Engineer: The target is a DUF1048 domain-containing protein: MGIQDIIEGKKQWRAHTARVKALPPDYRIVYKEMQKYLFKVGPIDLPDGPLLPGIVDFFETGAAAGKGVLELIGNDVAAFCDDLIKDAPTHADVYQASLNGGPGTAVK

The starting nanobody is: EVQLVESGGGLVQAGGSLRLSCAASGSISSSIFLGWYRQAPGKQRVVVASIFRRIYIVYSNSVKGRFTISRDNAKNTVYLQMNSLKPEDTAVYYCWLLLGPFVEYWGQGTQVTVSS

Here is the predicted structure of the unmutated complex.
Amino acid sequence: MGIQDIIEGKKQWRAHTARVKALPPDYRIVYKEMQKYLFKVGPIDLPDGPLLPGIVDFFETGAAAGKGVLELIGNDVAAFCDDLIKDAPTHADVYQASLNGGPGTAVK
Amino acid sequence: EVQLVESGGGLVQAGGSLRLSCAASGSISSSIFLGWYRQAPGKQRVVVASIFRRIYIVYSNSVKGRFTISRDNAKNTVYLQMNSLKPEDTAVYYCWLLLGPFVEYWGQGTQVTVSS
């Protein structure tokens, strides 16, 4: 990863953050809780993937249509987030693998 | 990997209807997102309609009440029924599929042209 890739990543994250800040308050609160949860338990590379931008696209569209955020995702934000990442390696899975010495590693 | 192929585009008079299809080469039943985006000449690609976690649907305000997204999991196909078409609906329409947090696919696009 070169310096230009780091600069471009920071620009994209700033643009993403600006979109979130422009959401209505109820959407912003729920998105922040989702992001916090997903970063805690989800895949390490989640910020670089299409999931968070896709959620913001969906939220912006629902908000413009006058829908409440819980109408879009239901009342259990943690269960919703778990469903989104169930088939991907989580931060916990990667952390646990690191503690066990990685894939197939044994000390002799 | 999964390939997405859009069809059903074409030239249609204002007030007319079209049905777009997006055939996936793999299962769409476990998708996080599937939907339709469009890109008009000189503009950015924007959401038209999206299905989230199989059951939550949104439409852009410009198409609400005129367009209907649906899917057939047995055929691995997503549809966009477009009624009461207007010249401003003229765009390339893209099918979008997110199967997992990092598993994203786009179709090649199908042109829709609405004449006045």

Analyst: Every structure and outcome here is computed, so the comparisons reflect predictions and not measured affinities.

Engineer: Numbering each chain sequentially, what happens on mutating the binder's arginine 53 to glycine, in CDR2?

Analyst: The mutant scores below the starting design, which remains the template. Arg53 forms a salt bridge with target Asp83 and lies against Phe80 and Leu84. Glycine has no side chain to do either, which may be why no reliable pose emerges.

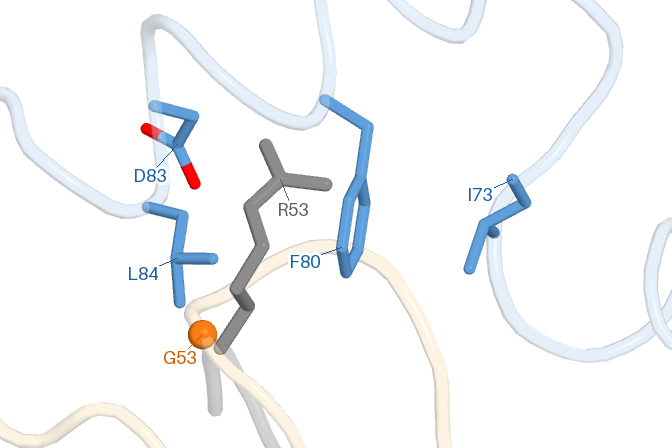
Arginine 53 to glycine, with the old side chain gray, the new residue orange, and target Ile73, Phe80, Asp83 and Leu84 blue. Here and below, any dashes link polar atoms that lie close in one sampled model; the text follows the consensus of the predictions, so the two can differ.

Engineer: And next door, arginine 54 to glutamate?

Analyst: It scores far above the template and replaces it. Neither residue touches the target steadily, so direct contacts don't explain the gain. Packing shifts elsewhere, with binder Val58 reaching target Leu72, for example.

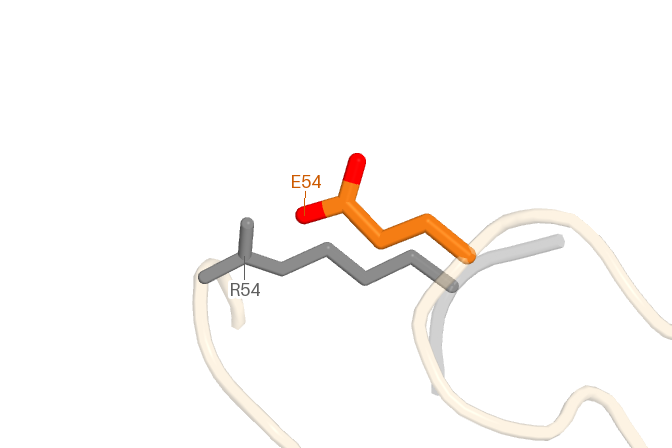
Arginine 54 to glutamate, with no target residue near enough to draw.

Engineer: What about phenylalanine 102 to serine, in CDR3?

Analyst: This is expected to be a weaker binder, so the template stands. The ring rests against target Pro43, Asp45, Leu46 and Gly49, whereas serine only hydrogen-bonds to Asp45. Binder Tyr56 and Val58 also lose contacts, so the cost may not be wholly local.

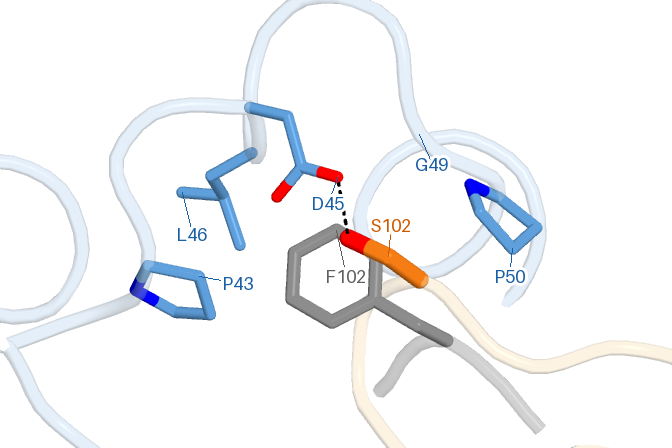
Phenylalanine 102 to serine, beside target Pro43, Asp45, Leu46 and Gly49.

Engineer: How does phenylalanine 33 to leucine fare, in CDR1?

Analyst: It scores far below the template. Phe33 covers Gly54, Ile55 and Phe58 on a target helix. Leucine meets Asp57 and Phe58 instead, the pose shifts, and binder Tyr37 loses its hydrogen bond to target Asp57. The flat ring probably helps seat the binder over the helix's glycine.

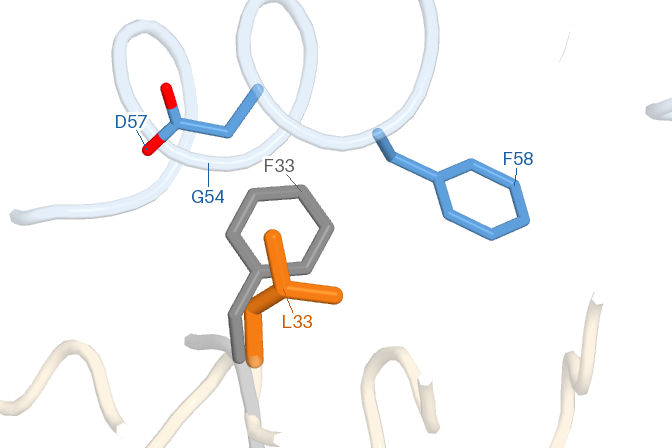
Phenylalanine 33 to leucine, with the old binder overlaid on the new pose near target Gly54, Asp57 and Phe58.

Engineer: And isoleucine 57 to proline, in CDR2?

Analyst: The mutant scores below the template. The backbone hydrogen bond to target Lys67 disappears, and binder Tyr56 comes away from target Leu72, Ile73 and Gly74. Proline lacks an amide hydrogen and restricts the backbone, which plausibly distorts this stretch.

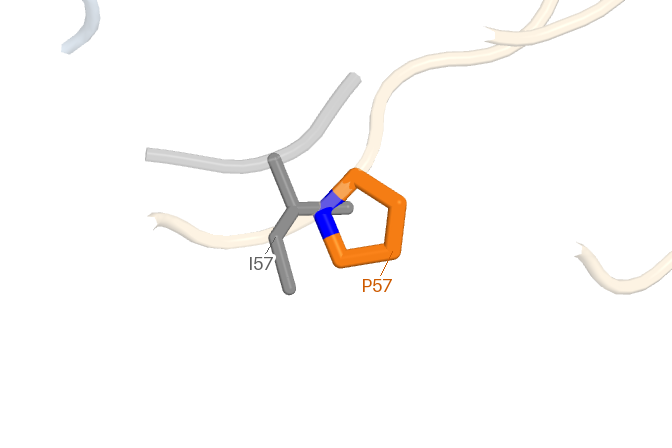
Isoleucine 57 to proline, with no target residue within drawing range.

Engineer: What does glutamate 104 to leucine do, in CDR3?

Analyst: A much weaker binder is expected. Glu104 leans on target Pro50, and the mutant cannot be placed with confidence. Leucine could in principle pack against proline too, so that contact alone doesn't explain the drop.

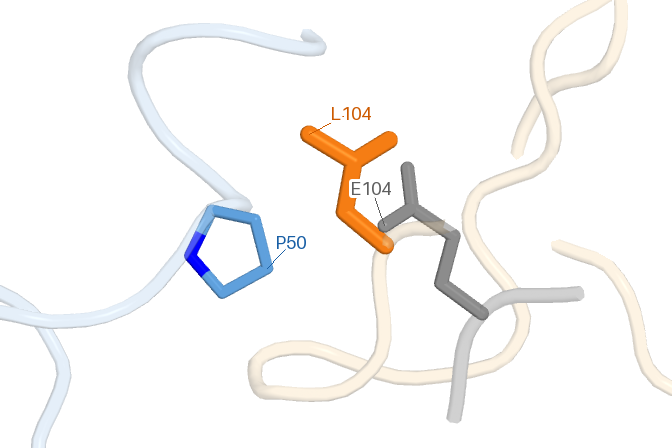
Glutamate 104 to leucine, beside target Pro50.

Engineer: Back in CDR2, phenylalanine 52 to lysine?

Analyst: That scores far below the template. Phe52 sits among target Phe58, Ile73, Phe80 and Leu84, while the lysine mutant has no dependable pose. Putting a flexible, charged chain where a ring fills this hydrophobic patch is probably costly.

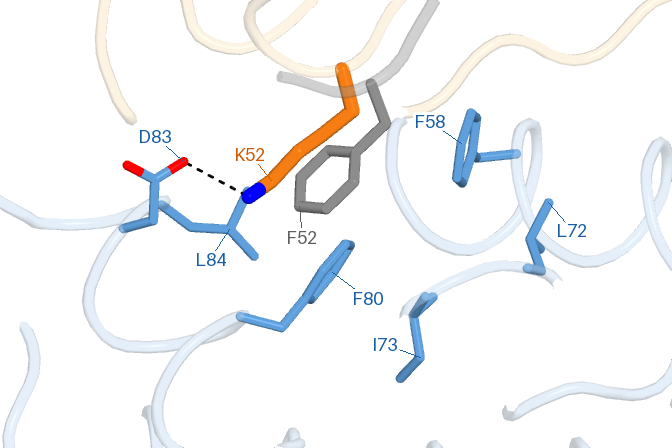
Phenylalanine 52 to lysine, among target Phe58, Ile73, Phe80 and Leu84.

Engineer: And leucine 98 to tyrosine, in CDR3?

Analyst: It is expected to be a far weaker binder. Leu98 fits against target Pro50 and Leu51. The larger, more polar tyrosine may not fit there, though the mutant's pose is too uncertain to say.

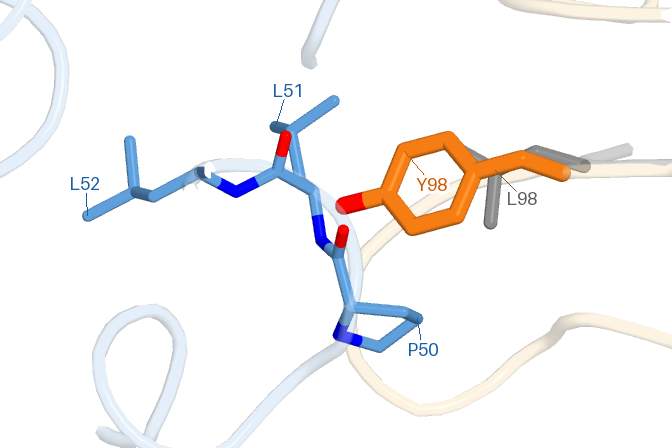
Leucine 98 to tyrosine, overlaid on the earlier pose near target Pro50, Leu51 and Leu52.

Engineer: What about phenylalanine 52 to tyrosine?

Analyst: This mutant scores above the template and takes over, carrying Glu54 along. The ring keeps target Phe58 and Phe80, gives up Ile73 and Leu84, and adds a hydrogen bond to Asp83. Binder Arg53 also gains a hydrogen bond to that aspartate's backbone, and binder Tyr56 to target Glu71. Unlike lysine, tyrosine seems to serve both the aromatic patch and its acidic rim.

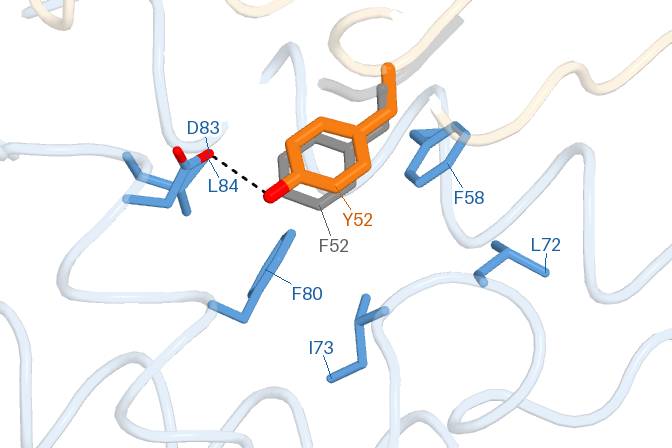
Phenylalanine 52 to tyrosine, among target Phe58, Phe80, Asp83 and Leu84.

Engineer: How about arginine 53 to phenylalanine?

Analyst: It scores far below the new template. Arg53 holds target Asp83 through a salt bridge and a hydrogen bond to its backbone, despite the like charge of target Lys86 nearby. A phenyl ring can supply neither, which likely explains the lack of a credible pose.

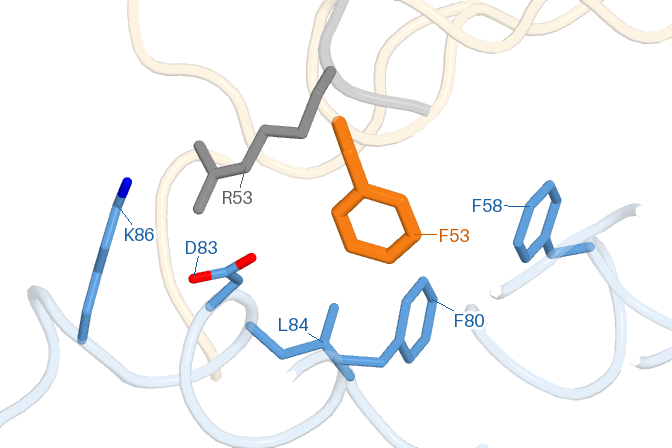
Arginine 53 to phenylalanine, near target Phe80, Asp83, Leu84 and Lys86.

Engineer: And phenylalanine 102 to serine on this template?

Analyst: Again a weaker binder is expected. Packing against target Pro43, Asp45, Leu46, Gly49 and here Lys108 gives way to a hydrogen bond with Asp45. Farther off, binder Tyr56 loses target Glu71, and binder Val58 loses target Leu72.

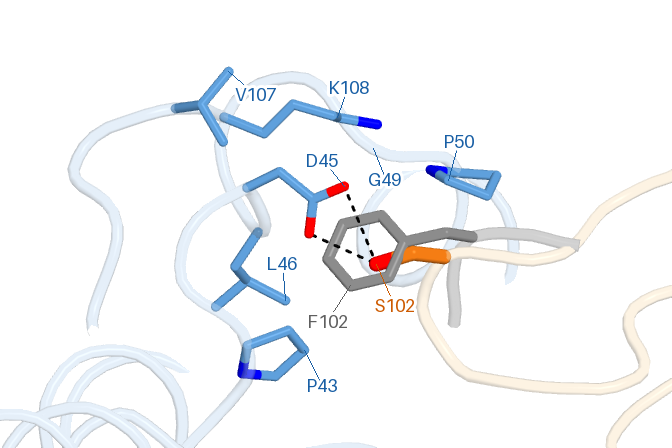
Phenylalanine 102 to serine, near target Pro43, Asp45, Leu46, Gly49 and Lys108.

Engineer: What comes of tyrosine 59 to histidine, in CDR2?

Analyst: It scores below the template. Tyrosine only grazes target Thr61 and Ala65, and histidine just brushes Thr61. The effect may be indirect, since binder Tyr56 and Val58 again let go of target Glu71 and Leu72.

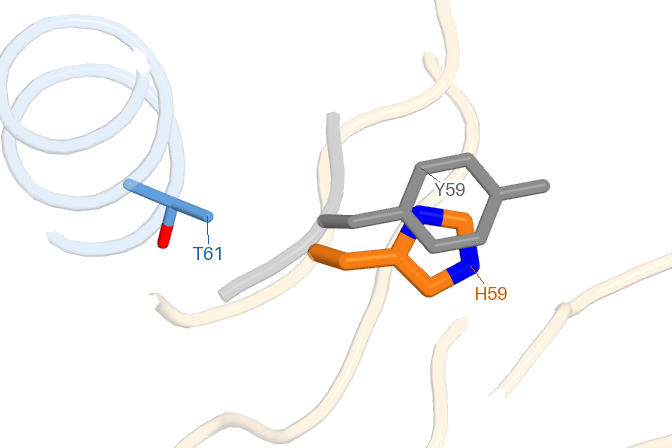
Tyrosine 59 to histidine, beside target Thr61.

Engineer: And arginine 53 to isoleucine?

Analyst: The mutant is expected to be a much weaker binder. Isoleucine cannot pair with target Asp83, and no trustworthy pose results. With glycine and phenylalanine also scoring lower, this position appears to need arginine's charge and hydrogen bonding, which hydrophobic bulk cannot replace.

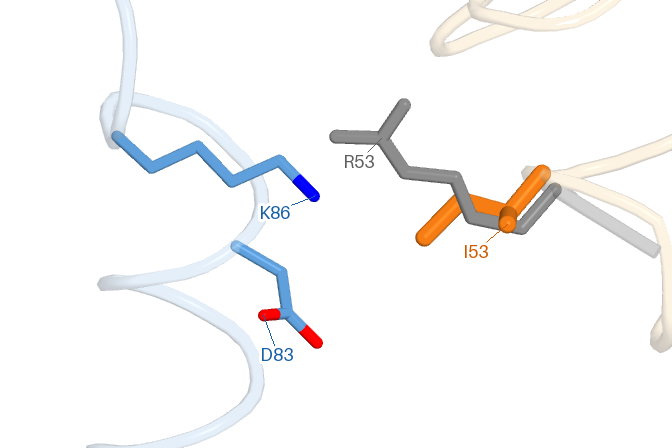
Arginine 53 to isoleucine, near target Asp83 and Lys86.

Engineer: What about tyrosine 56 to threonine, also in CDR2?

Analyst: It scores above the template and becomes the new one. Threonine keeps the packing against target Phe58 and Leu72, and trades tyrosine's contacts with Glu71 for a hydrogen bond to the Leu72 backbone. A short side chain bonded to backbone may be a steadier anchor than the Glu71 link, which comes and goes between mutants.

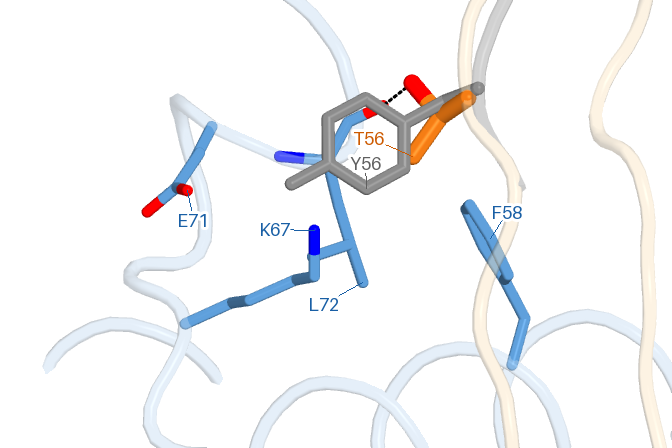
Tyrosine 56 to threonine, among target Phe58, Lys67, Glu71 and Leu72.

Engineer: In CDR3, valine 103 to threonine?

Analyst: It scores about level with the template, which keeps valine. The two are similar in shape, and neither holds a steady contact with the target.

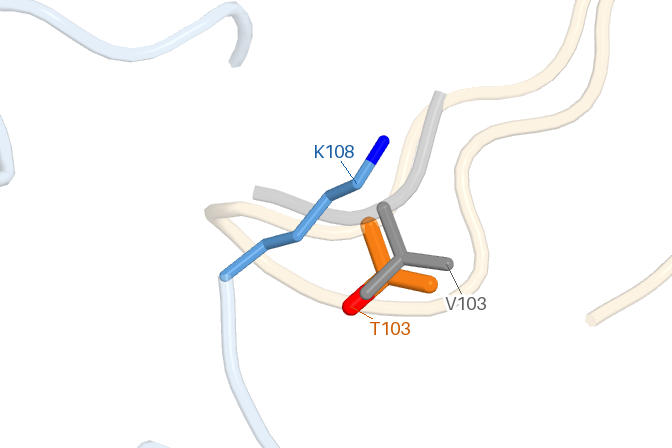
Valine 103 to threonine, near target Lys108.

Engineer: And phenylalanine 102 to serine, with Thr56 in place?

Analyst: This time it scores about the same, and is not adopted. Serine again swaps the ring's packing for a hydrogen bond to target Asp45, and binder Pro101 loses target Leu51. However, binder positions 56 and 58 now keep their contacts, which may be why the mutation is tolerated here.

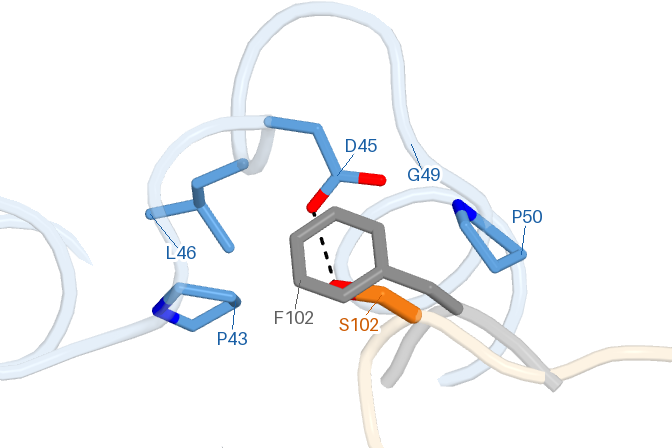
Phenylalanine 102 to serine, with target Pro43, Asp45, Leu46, Gly49 and Pro50.

Engineer: How does glycine 100 to serine fare, in the same loop?

Analyst: Predicted binding is essentially unchanged, so glycine stays. Neither residue engages the target consistently, and there seems to be room for a small side chain.

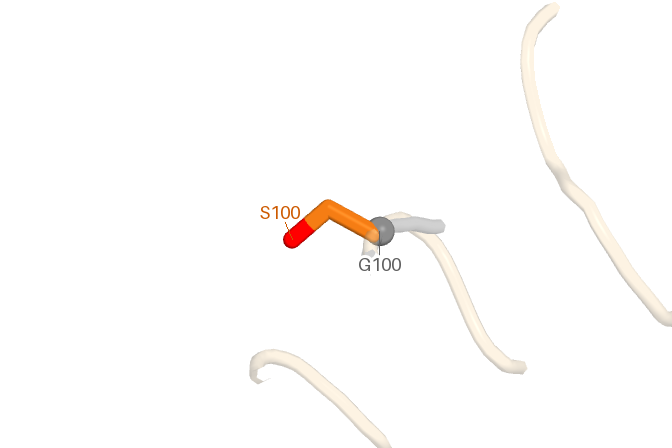
Glycine 100 to serine, with no target residue close enough to show.

Engineer: And serine 30 to glycine, in CDR1?

Analyst: It scores on a par with the template, which is retained. Position 30 has no lasting target contact either way. Binder Val58 loses target Leu72, suggesting that this contact alone is not decisive.

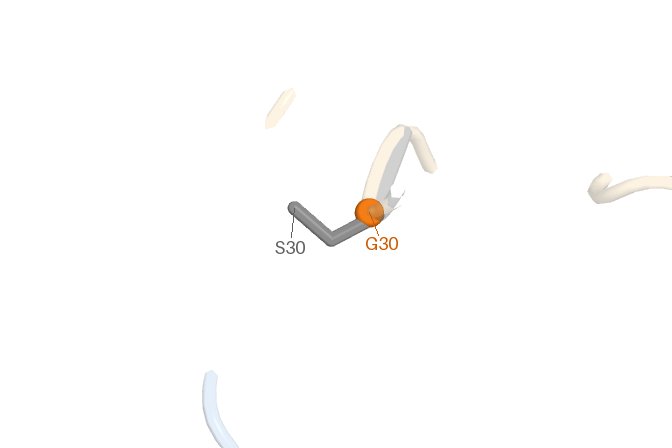
Serine 30 to glycine, with the old binder overlaid on the new pose and no target residue in range.

Engineer: Which design is best overall?

Analyst: The one combining arginine 54 to glutamate, phenylalanine 52 to tyrosine and tyrosine 56 to threonine. It scores far above the start and has a confidently predicted interface: EVQLVESGGGLVQAGGSLRLSCAASGSISSSIFLGWYRQAPGKQRVVVASIYREITIVYSNSVKGRFTISRDNAKNTVYLQMNSLKPEDTAVYYCWLLLGPFVEYWGQGTQVTVSS

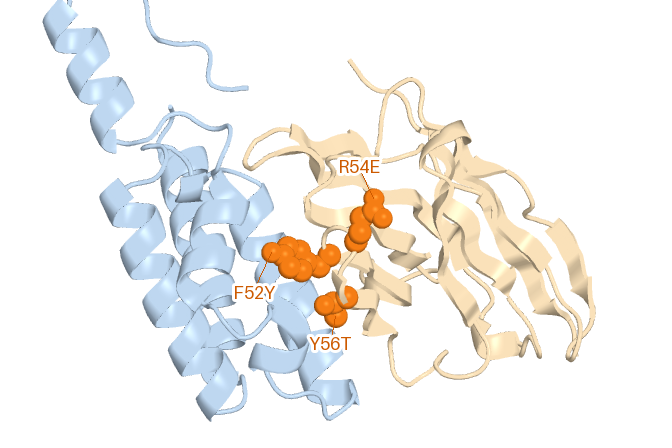
The final complex, with the target pale blue, the binder pale orange and the side chains changed from the start as orange spheres.

Engineer: So what does this target want from a binder?

Analyst: The predictions favor aromatic packing around target Phe58 and Phe80, with polar anchors at the edges. On the binder, that means phenylalanine at 33, a ring at 52, preferably tyrosine reaching target Asp83, arginine at 53 pairing with the same aspartate, and threonine at 56 bonding to the target's Leu72 backbone. Near target Pro50, they favor keeping binder Leu98 and Glu104. They also prefer glutamate to arginine at binder position 54, although it has no steady contact.

They disfavor lysine at binder position 52, leucine at 33 or 104, tyrosine at 98, proline at 57, histidine at 59, and replacing Arg53 with glycine or a hydrophobic residue. The value of the ring at 102 depends on the template, while the small changes at 30, 100 and 103 make little predicted difference.